# Shaping a minibinder against a DNA repair methyltransferase

Target, a bacterial methylated-DNA--protein-cysteine methyltransferase: MRAQAVLPSPVGPLTVVADDGVLVRLYLSPPGPEADLGARDDAALAAVTGQLGEYLAGAREAFDLPLRPLGSGFELAVWDELTRIPYGRTTTYGAVARAVGQPGGAQAVGLACGRNPLAIVVPCHRVVGADGGLVGFGGGLARKRFLLDLEQREDRLF

Starting binder, 70 residues: SDYKRLIEIAEKKLKGEPLTEEEKKFLEDAAIDAFHNGGAEELVEEHKKKKFKNEDELLDEFAKFLDKNQ

The predicted pose of the binder on its target:
Amino acid sequence: MRAQAVLPSPVGPLTVVADDGVLVRLYLSPPGPEADLGARDDAALAAVTGQLGEYLAGAREAFDLPLRPLGSGFELAVWDELTRIPYGRTTTYGAVARAVGQPGGAQAVGLACGRNPLAIVVPCHRVVGADGGLVGFGGGLARKRFLLDLEQREDRLF
Amino acid sequence: SDYKRLIEIAEKKLKGEPLTEEEKKFLEDAAIDAFHNGGAEELVEEHKKKKFKNEDELLDEFAKFLDKNQ
């Protein structure tokens, strides 16, 4: 059964969707009326919203949730590679492209990251340009900066 | 700042001036970040329509996008 819940967060309300307890979509902005959300069921999504809440509070570094993102074979390979990037670390678009067998495919990796159906949980925010800069435009940069700053442990320098 | 540097490099590209390898990489990384992080929806739509064939074409279109949105 498809179910959904909404979690308020520092990066805006998050809408999460699961099929029989398996996370299939996370919306960073309120989804449109054609989105297939299923019934509101907070208890069915409690593991998802609980772990997201812990992560956003700085109390969780890894997710333990079943996932089923839908995408092309290339997109699935990219998203799977992203799950291997440790909390608090980053990699580059080129390194991901090489890891999925597509050297020279950094542009395609960037597009695949932008289409990530499970943002935060599949950590596309950990993929940056080779120089480490965050030069992008619009609201995506603000969320990415927030998540990267969160993952730099506050007690490490203080 | 990185944005000021980005605009300077984009202006060199639009004038047809050769970029160093470092400048090319900086501009390319910024374009790919724009694909990833949003805010460059026009550039994403152009890519969908014509599928940029090579790095130089991507860099030209991104430089035009930056100039238009400065």

The target site combines helical residues, including Tyr93, Gln107, Leu111 and Lys144, with a loop running from Val127 through Phe137. The binder meets it mainly through helix 2. Below, residues numbered up to 70 are the binder's, and higher numbers are the target's.

All structures and binding outcomes here are computed, not measured. Each round applies its swaps to the incumbent, the best design so far, and is judged against it.

## The middle of helix 2

Round 1. What happens with serine in place of Glu28, glutamate in place of Asp29 and phenylalanine in place of Asp33?

Result: Predicted affinity decreases sharply, and the binder cannot be placed reliably. In the incumbent, Asp33 hydrogen-bonds to target Tyr93 and forms a salt bridge with Lys144. Phenylalanine can do neither, which may contribute.

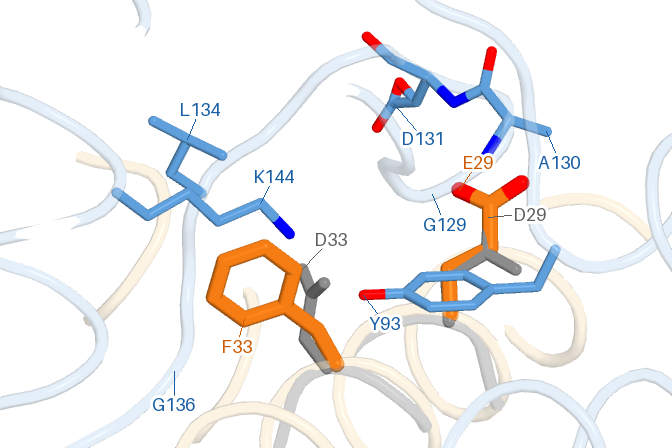
Phe33 and Glu29 laid onto the earlier pose near target Tyr93 and Lys144, with old side chains gray, new ones orange and target residues blue. Throughout, dashed lines are the polar contacts of just the one model drawn; only those that persist from model to model count as bonds in the text.

Round 2. What about serine in place of Asp29, glutamate in place of Ile32, phenylalanine in place of Asp33 and, in helix 4, isoleucine in place of Phe65?

Result: This variant is predicted to bind far worse, with no dependable pose. Ile32 lies against target Tyr93, Ala106 and Gln107, where burying a charge could be costly.

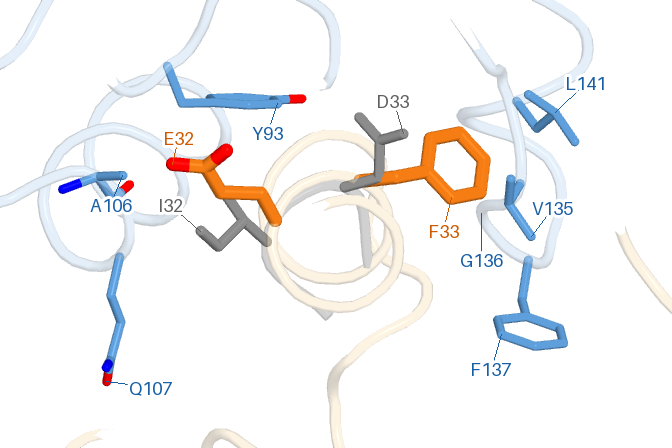
Phe33 and Glu32 laid onto the earlier pose near target Tyr93, Ala106 and Gln107.

Round 3. How do just glutamate in place of Asp29 and phenylalanine in place of Asp33 fare?

Result: The pair is predicted to destabilize the complex greatly, even without the serine of round 1. The pose is uncertain, but the swaps remove Asp33's polar group and may disturb Asp29's hydrogen bond to the target's Ala130 backbone.

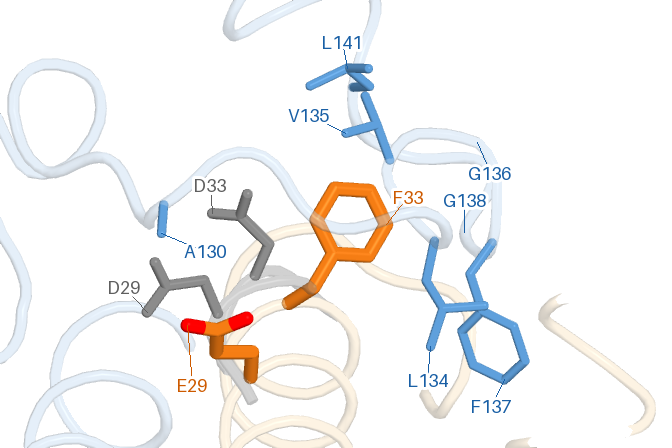
Phe33 and Glu29 with target Ala130, Leu134 and Leu141.

## The end of helix 2 and its flanks

Round 4. What follows from leucine in place of His36, tryptophan in place of Asn37 and, in the adjoining loop, phenylalanine in place of Gly39?

Result: Predicted affinity decreases steeply, leaving the binder's position unresolved. His36 hydrogen-bonds to target Tyr93, Lys144 and the Cys124 backbone. Leucine cannot, though the added bulk nearby could also matter.

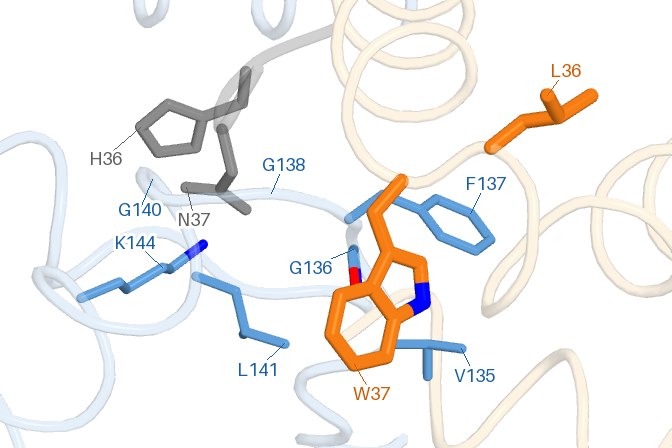
Leu36 and Trp37 laid onto the earlier pose near target Gly140 and Lys144.

Round 5. And leucine in place of Ala30, asparagine in place of Asp33, and methionine in place of both Phe35 and His36?

Result: The design is predicted to bind far worse and has no clear placement. Phe35's ring normally covers target Gln107, Gly110 and Leu111. Losing it along with His36's bonds and Asp33's charge probably removes too much support.

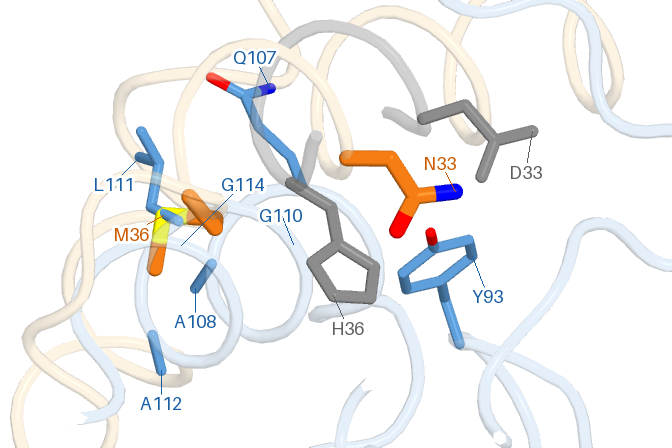
Met36 and Asn33 laid onto the earlier pose near target Tyr93, Gly110 and Leu111.

Round 6. What do tyrosine in place of Asn37, methionine in place of Gly38 and phenylalanine in place of Gly39 do?

Result: They are predicted to destabilize the complex severely, and no trustworthy pose emerges. Asn37 rests on target Gly140, while the loop glycines make little contact. Large side chains may crowd this turn or restrict its backbone.

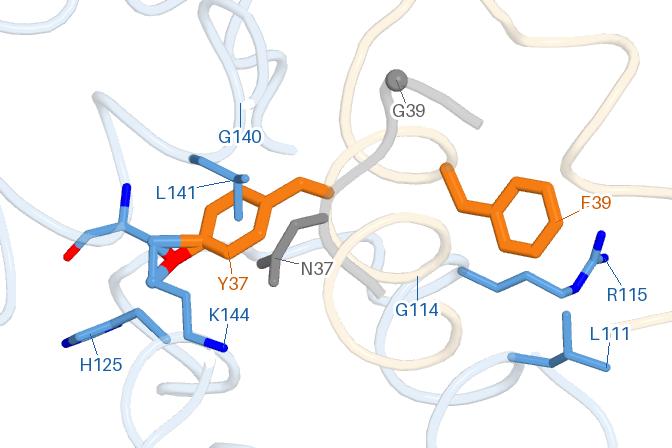
Tyr37 and Phe39 with target Arg115, Gly140 and Leu141.

Round 7. How about valine in place of Phe26 and glycine in place of Ala30 in helix 2, with isoleucine in place of Leu58 and phenylalanine in place of Leu66 in helix 4?

Result: Predicted affinity decreases greatly, and the geometry is uncertain. Ala30, Leu58 and Leu66 touch target Val135, Gln107 and Phe137, respectively. The swaps may spoil that fit, and glycine tends to loosen helices.

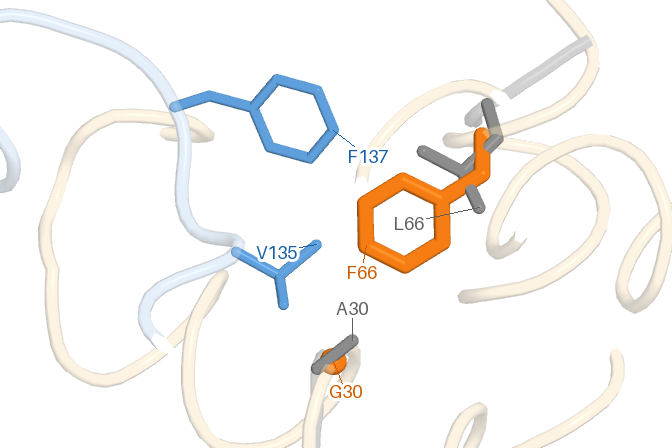
Phe66 and Gly30 laid onto the earlier pose near target Val135 and Phe137.

Round 8. What comes of glutamate in place of Ile32, phenylalanine in place of Asp33 and aspartate in place of His36?

Result: The variant is predicted to bind much worse, without a reliable pose. The original residues all contact target Tyr93, and carboxylates at 32 and 36 may be poorly solvated beside its ring.

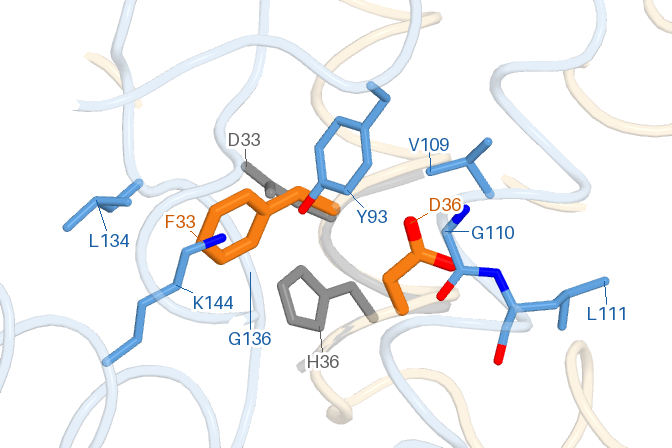
Phe33 and Asp36 laid onto the earlier pose near target Tyr93, Gly110 and Lys144.

Round 9. What about phenylalanine in place of Leu6 in helix 1, methionine in place of Ala30, and glutamate in place of both Asn37 and Leu66?

Result: A large decrease in predicted affinity follows, with the placement in doubt. Leu6 and Ala30 both meet target Val135, so enlarging them may crowd it. Glutamate also seems a poor substitute for leucine against nonpolar Phe137.

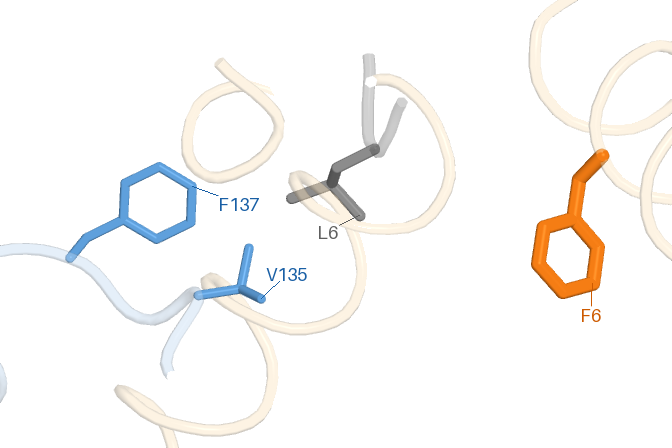
Phe6 laid onto the earlier pose near target Val135 and Phe137.

## Helix 2 along the target loop

Round 10. What happens with glutamate in place of Asp29, valine in place of Ala30, alanine in place of Ile32 and phenylalanine in place of Asp33?

Result: The design is predicted to bind better and becomes the incumbent. The pose shifts: Glu29 hydrogen-bonds to the target's Gly94 backbone, and Phe33 trades aspartate's polar bonds for contact with Ala130, Asp131 and Leu141. Val30 lies along the target loop, Ala32 stays against Tyr93 and Ala106, and His36 loses its bond to Lys144.

Only Val30 and Ala32 distinguish this design from round 3, so one or both apparently let the other swaps fit.

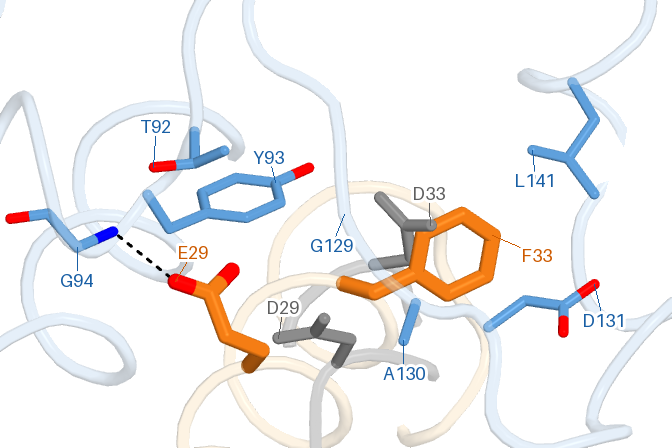
Phe33 and Glu29 with target Gly94, Ala130, Asp131 and Leu141.

Round 11. How do alanine in place of Leu6, leucine in place of Ala32 and isoleucine in place of Phe35 fare?

Result: They are predicted to destabilize the complex greatly, and the pose becomes unclear. Leucine may overfill the space by target Tyr93 and Ala106. The other swaps may weaken Leu6's contact with Gly132 and Leu134, and Phe35's with Leu111.

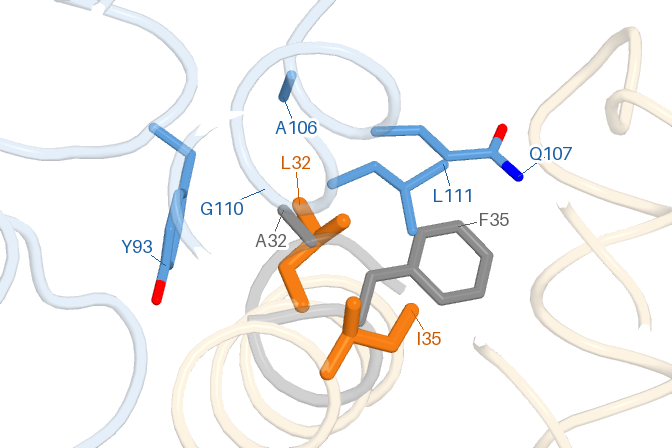
Leu32 and Ile35 with target Tyr93, Ala106 and Leu111.

Round 12. What about asparagine in place of Phe33 and, in helix 4, histidine in place of Glu55?

Result: Predicted affinity decreases sharply, with no dependable placement. Small, polar asparagine probably cannot replace the ring against target Leu141. Glu55 also contacts target Gly105 and Gln107, so either swap could be responsible.

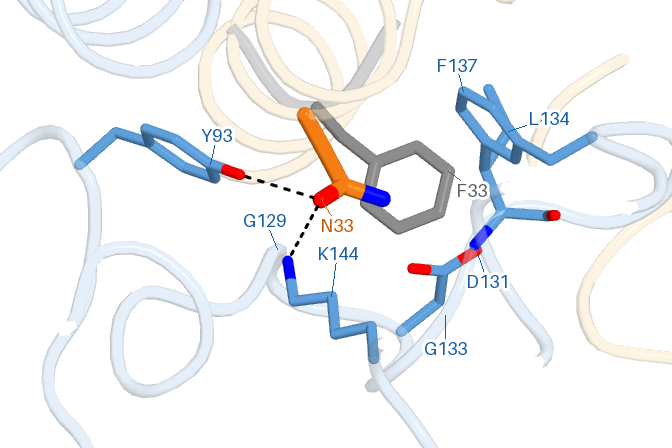
Asn33 with target Tyr93, Asp131 and Leu134.

Round 13. What follows from serine in place of Glu28, alanine in place of Val30 and glutamine in place of Gly39?

Result: Predicted affinity increases, and all three swaps carry forward. Glu28 only grazes the target, whereas Ser28 hydrogen-bonds to Gln107. Ala30 gives up valine's packing for a backbone hydrogen bond with target Ala130, while Gln39 makes scant contact and Asn37 loses bonds to Tyr93 and Lys144. Valine being dispensable here suggests that Ala32 is the enabling swap of round 10.

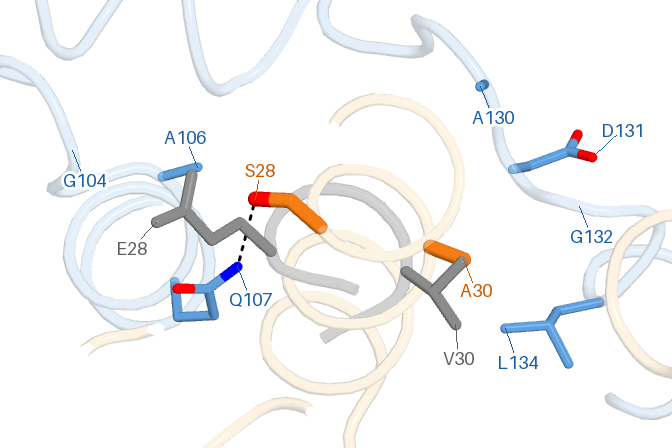
Ala30 and Ser28 with target Gln107 and Ala130.

## Across helices 2 and 3

Round 14. What do leucine in place of Ala31, valine in place of Gln39 and, in helix 3, methionine in place of His47 do?

Result: The variant is predicted to bind far worse. Leu31 still touches target Gln107 and Val39 reaches Leu134, but Met47 lacks histidine's contact with Ala108, and Ser28's backbone bond to Gln107 disappears. These mixed changes do not clearly explain so large a drop.

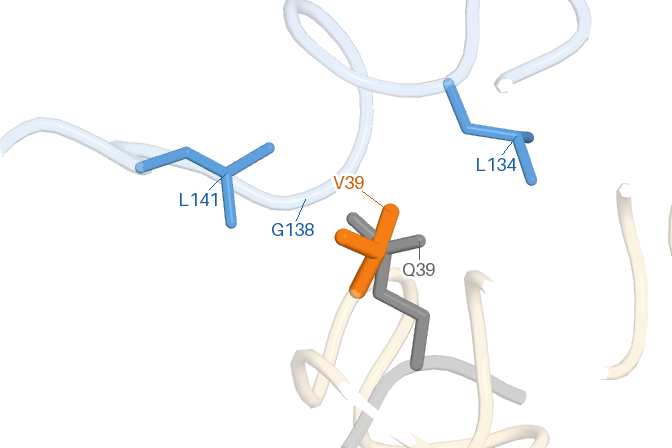
Val39 with target Leu134, Gly138 and Leu141.

Round 15. How about aspartate in place of both Glu29 and Phe33, with glycine in place of Gln39?

Result: These reversions are predicted to destabilize the complex strongly. Asp33 regains its bonds to target Tyr93 and Lys144, but the ring's contact with Leu141 goes. Shorter Asp29 no longer reaches Thr92, and helix 1 loses contacts with the target loop. The salt bridge apparently cannot compensate.

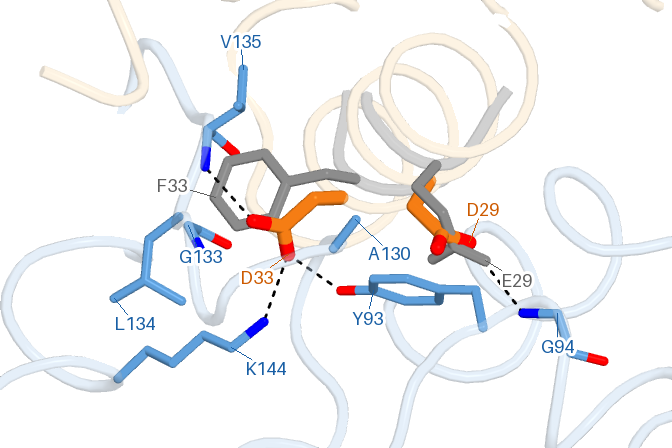
Asp33 and Asp29 with target Tyr93, Gly94 and Lys144.

Round 16. And glutamine in place of Glu29 with valine in place of Phe33?

Result: Predicted affinity decreases greatly. Gln29 bonds to the target backbone at Ala130 instead of Tyr93 and Gly94. Val33 keeps Tyr93 but misses Leu134, Val135 and Leu141. Charge at 29, reach at 33 or both seem to matter.

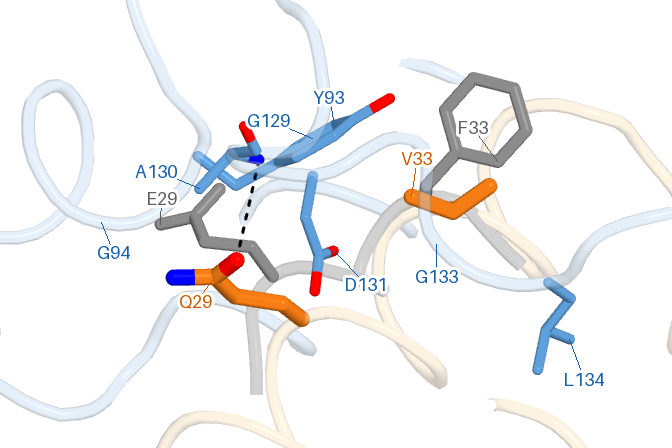
Val33 and Gln29 with target Tyr93, Gly94 and Ala130.

Round 17. What happens with tyrosine in place of His47 and glutamate in place of Lys48, both in helix 3?

Result: The pair is predicted to stabilize the complex and is kept. Tyr47 retains contact with target Ala108 and adds Leu111. Where Lys48 merely brushes Leu111, Glu48 rests against it and forms a salt bridge with Arg115. Broader packing and complementary charge may both help.

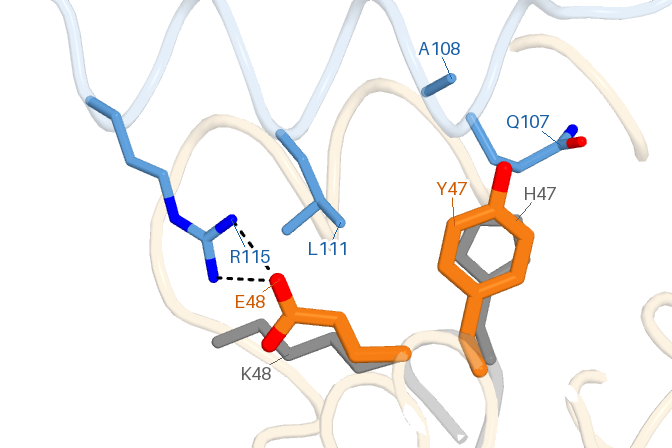
Tyr47 and Glu48 with target Ala108, Leu111 and Arg115.

## The whole interface

The best design, from round 17, is predicted to bind far better than the start and has a confidently modelled interface. It carries Ser28, Glu29, Ala32, Phe33, Gln39, Tyr47 and Glu48.

Final binder: SDYKRLIEIAEKKLKGEPLTEEEKKFLSEAAAFAFHNGQAEELVEEYEKKKFKNEDELLDEFAKFLDKNQ

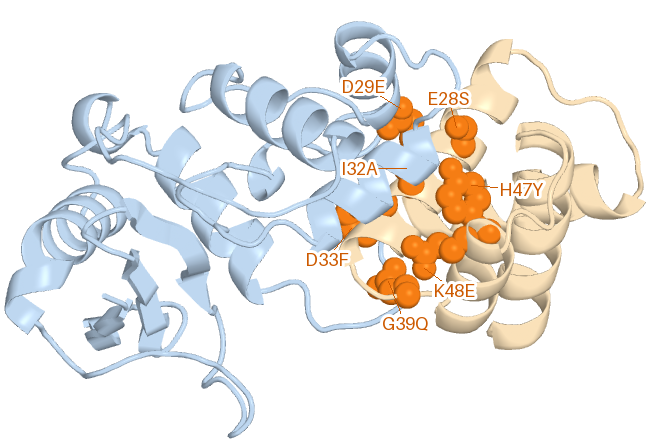
The final complex, with the target pale blue, the binder pale orange and side chains that differ from the start as orange spheres.

The predictions favor an interface carried by helix 2: a small polar residue at 28 for target Gln107, glutamate at 29 for the Tyr93 and Gly94 backbone, and a small residue at 32 beside a large aromatic at 33 that reaches Leu134, Val135 and Leu141. They favor keeping Phe35 against Leu111 and His36 bonded to Tyr93. On helix 3, they favor an aromatic at 47 over Ala108 and Leu111, and an acid at 48 facing Arg115.

They disfavor combinations that put charge or bulk at 32 beside Phe33, replace His36, or load positions 37 to 39 with large hydrophobic side chains. Because every round changes several residues, these preferences are best applied together: Glu29 and Phe33 are predicted to bind worse or better depending on their neighbors.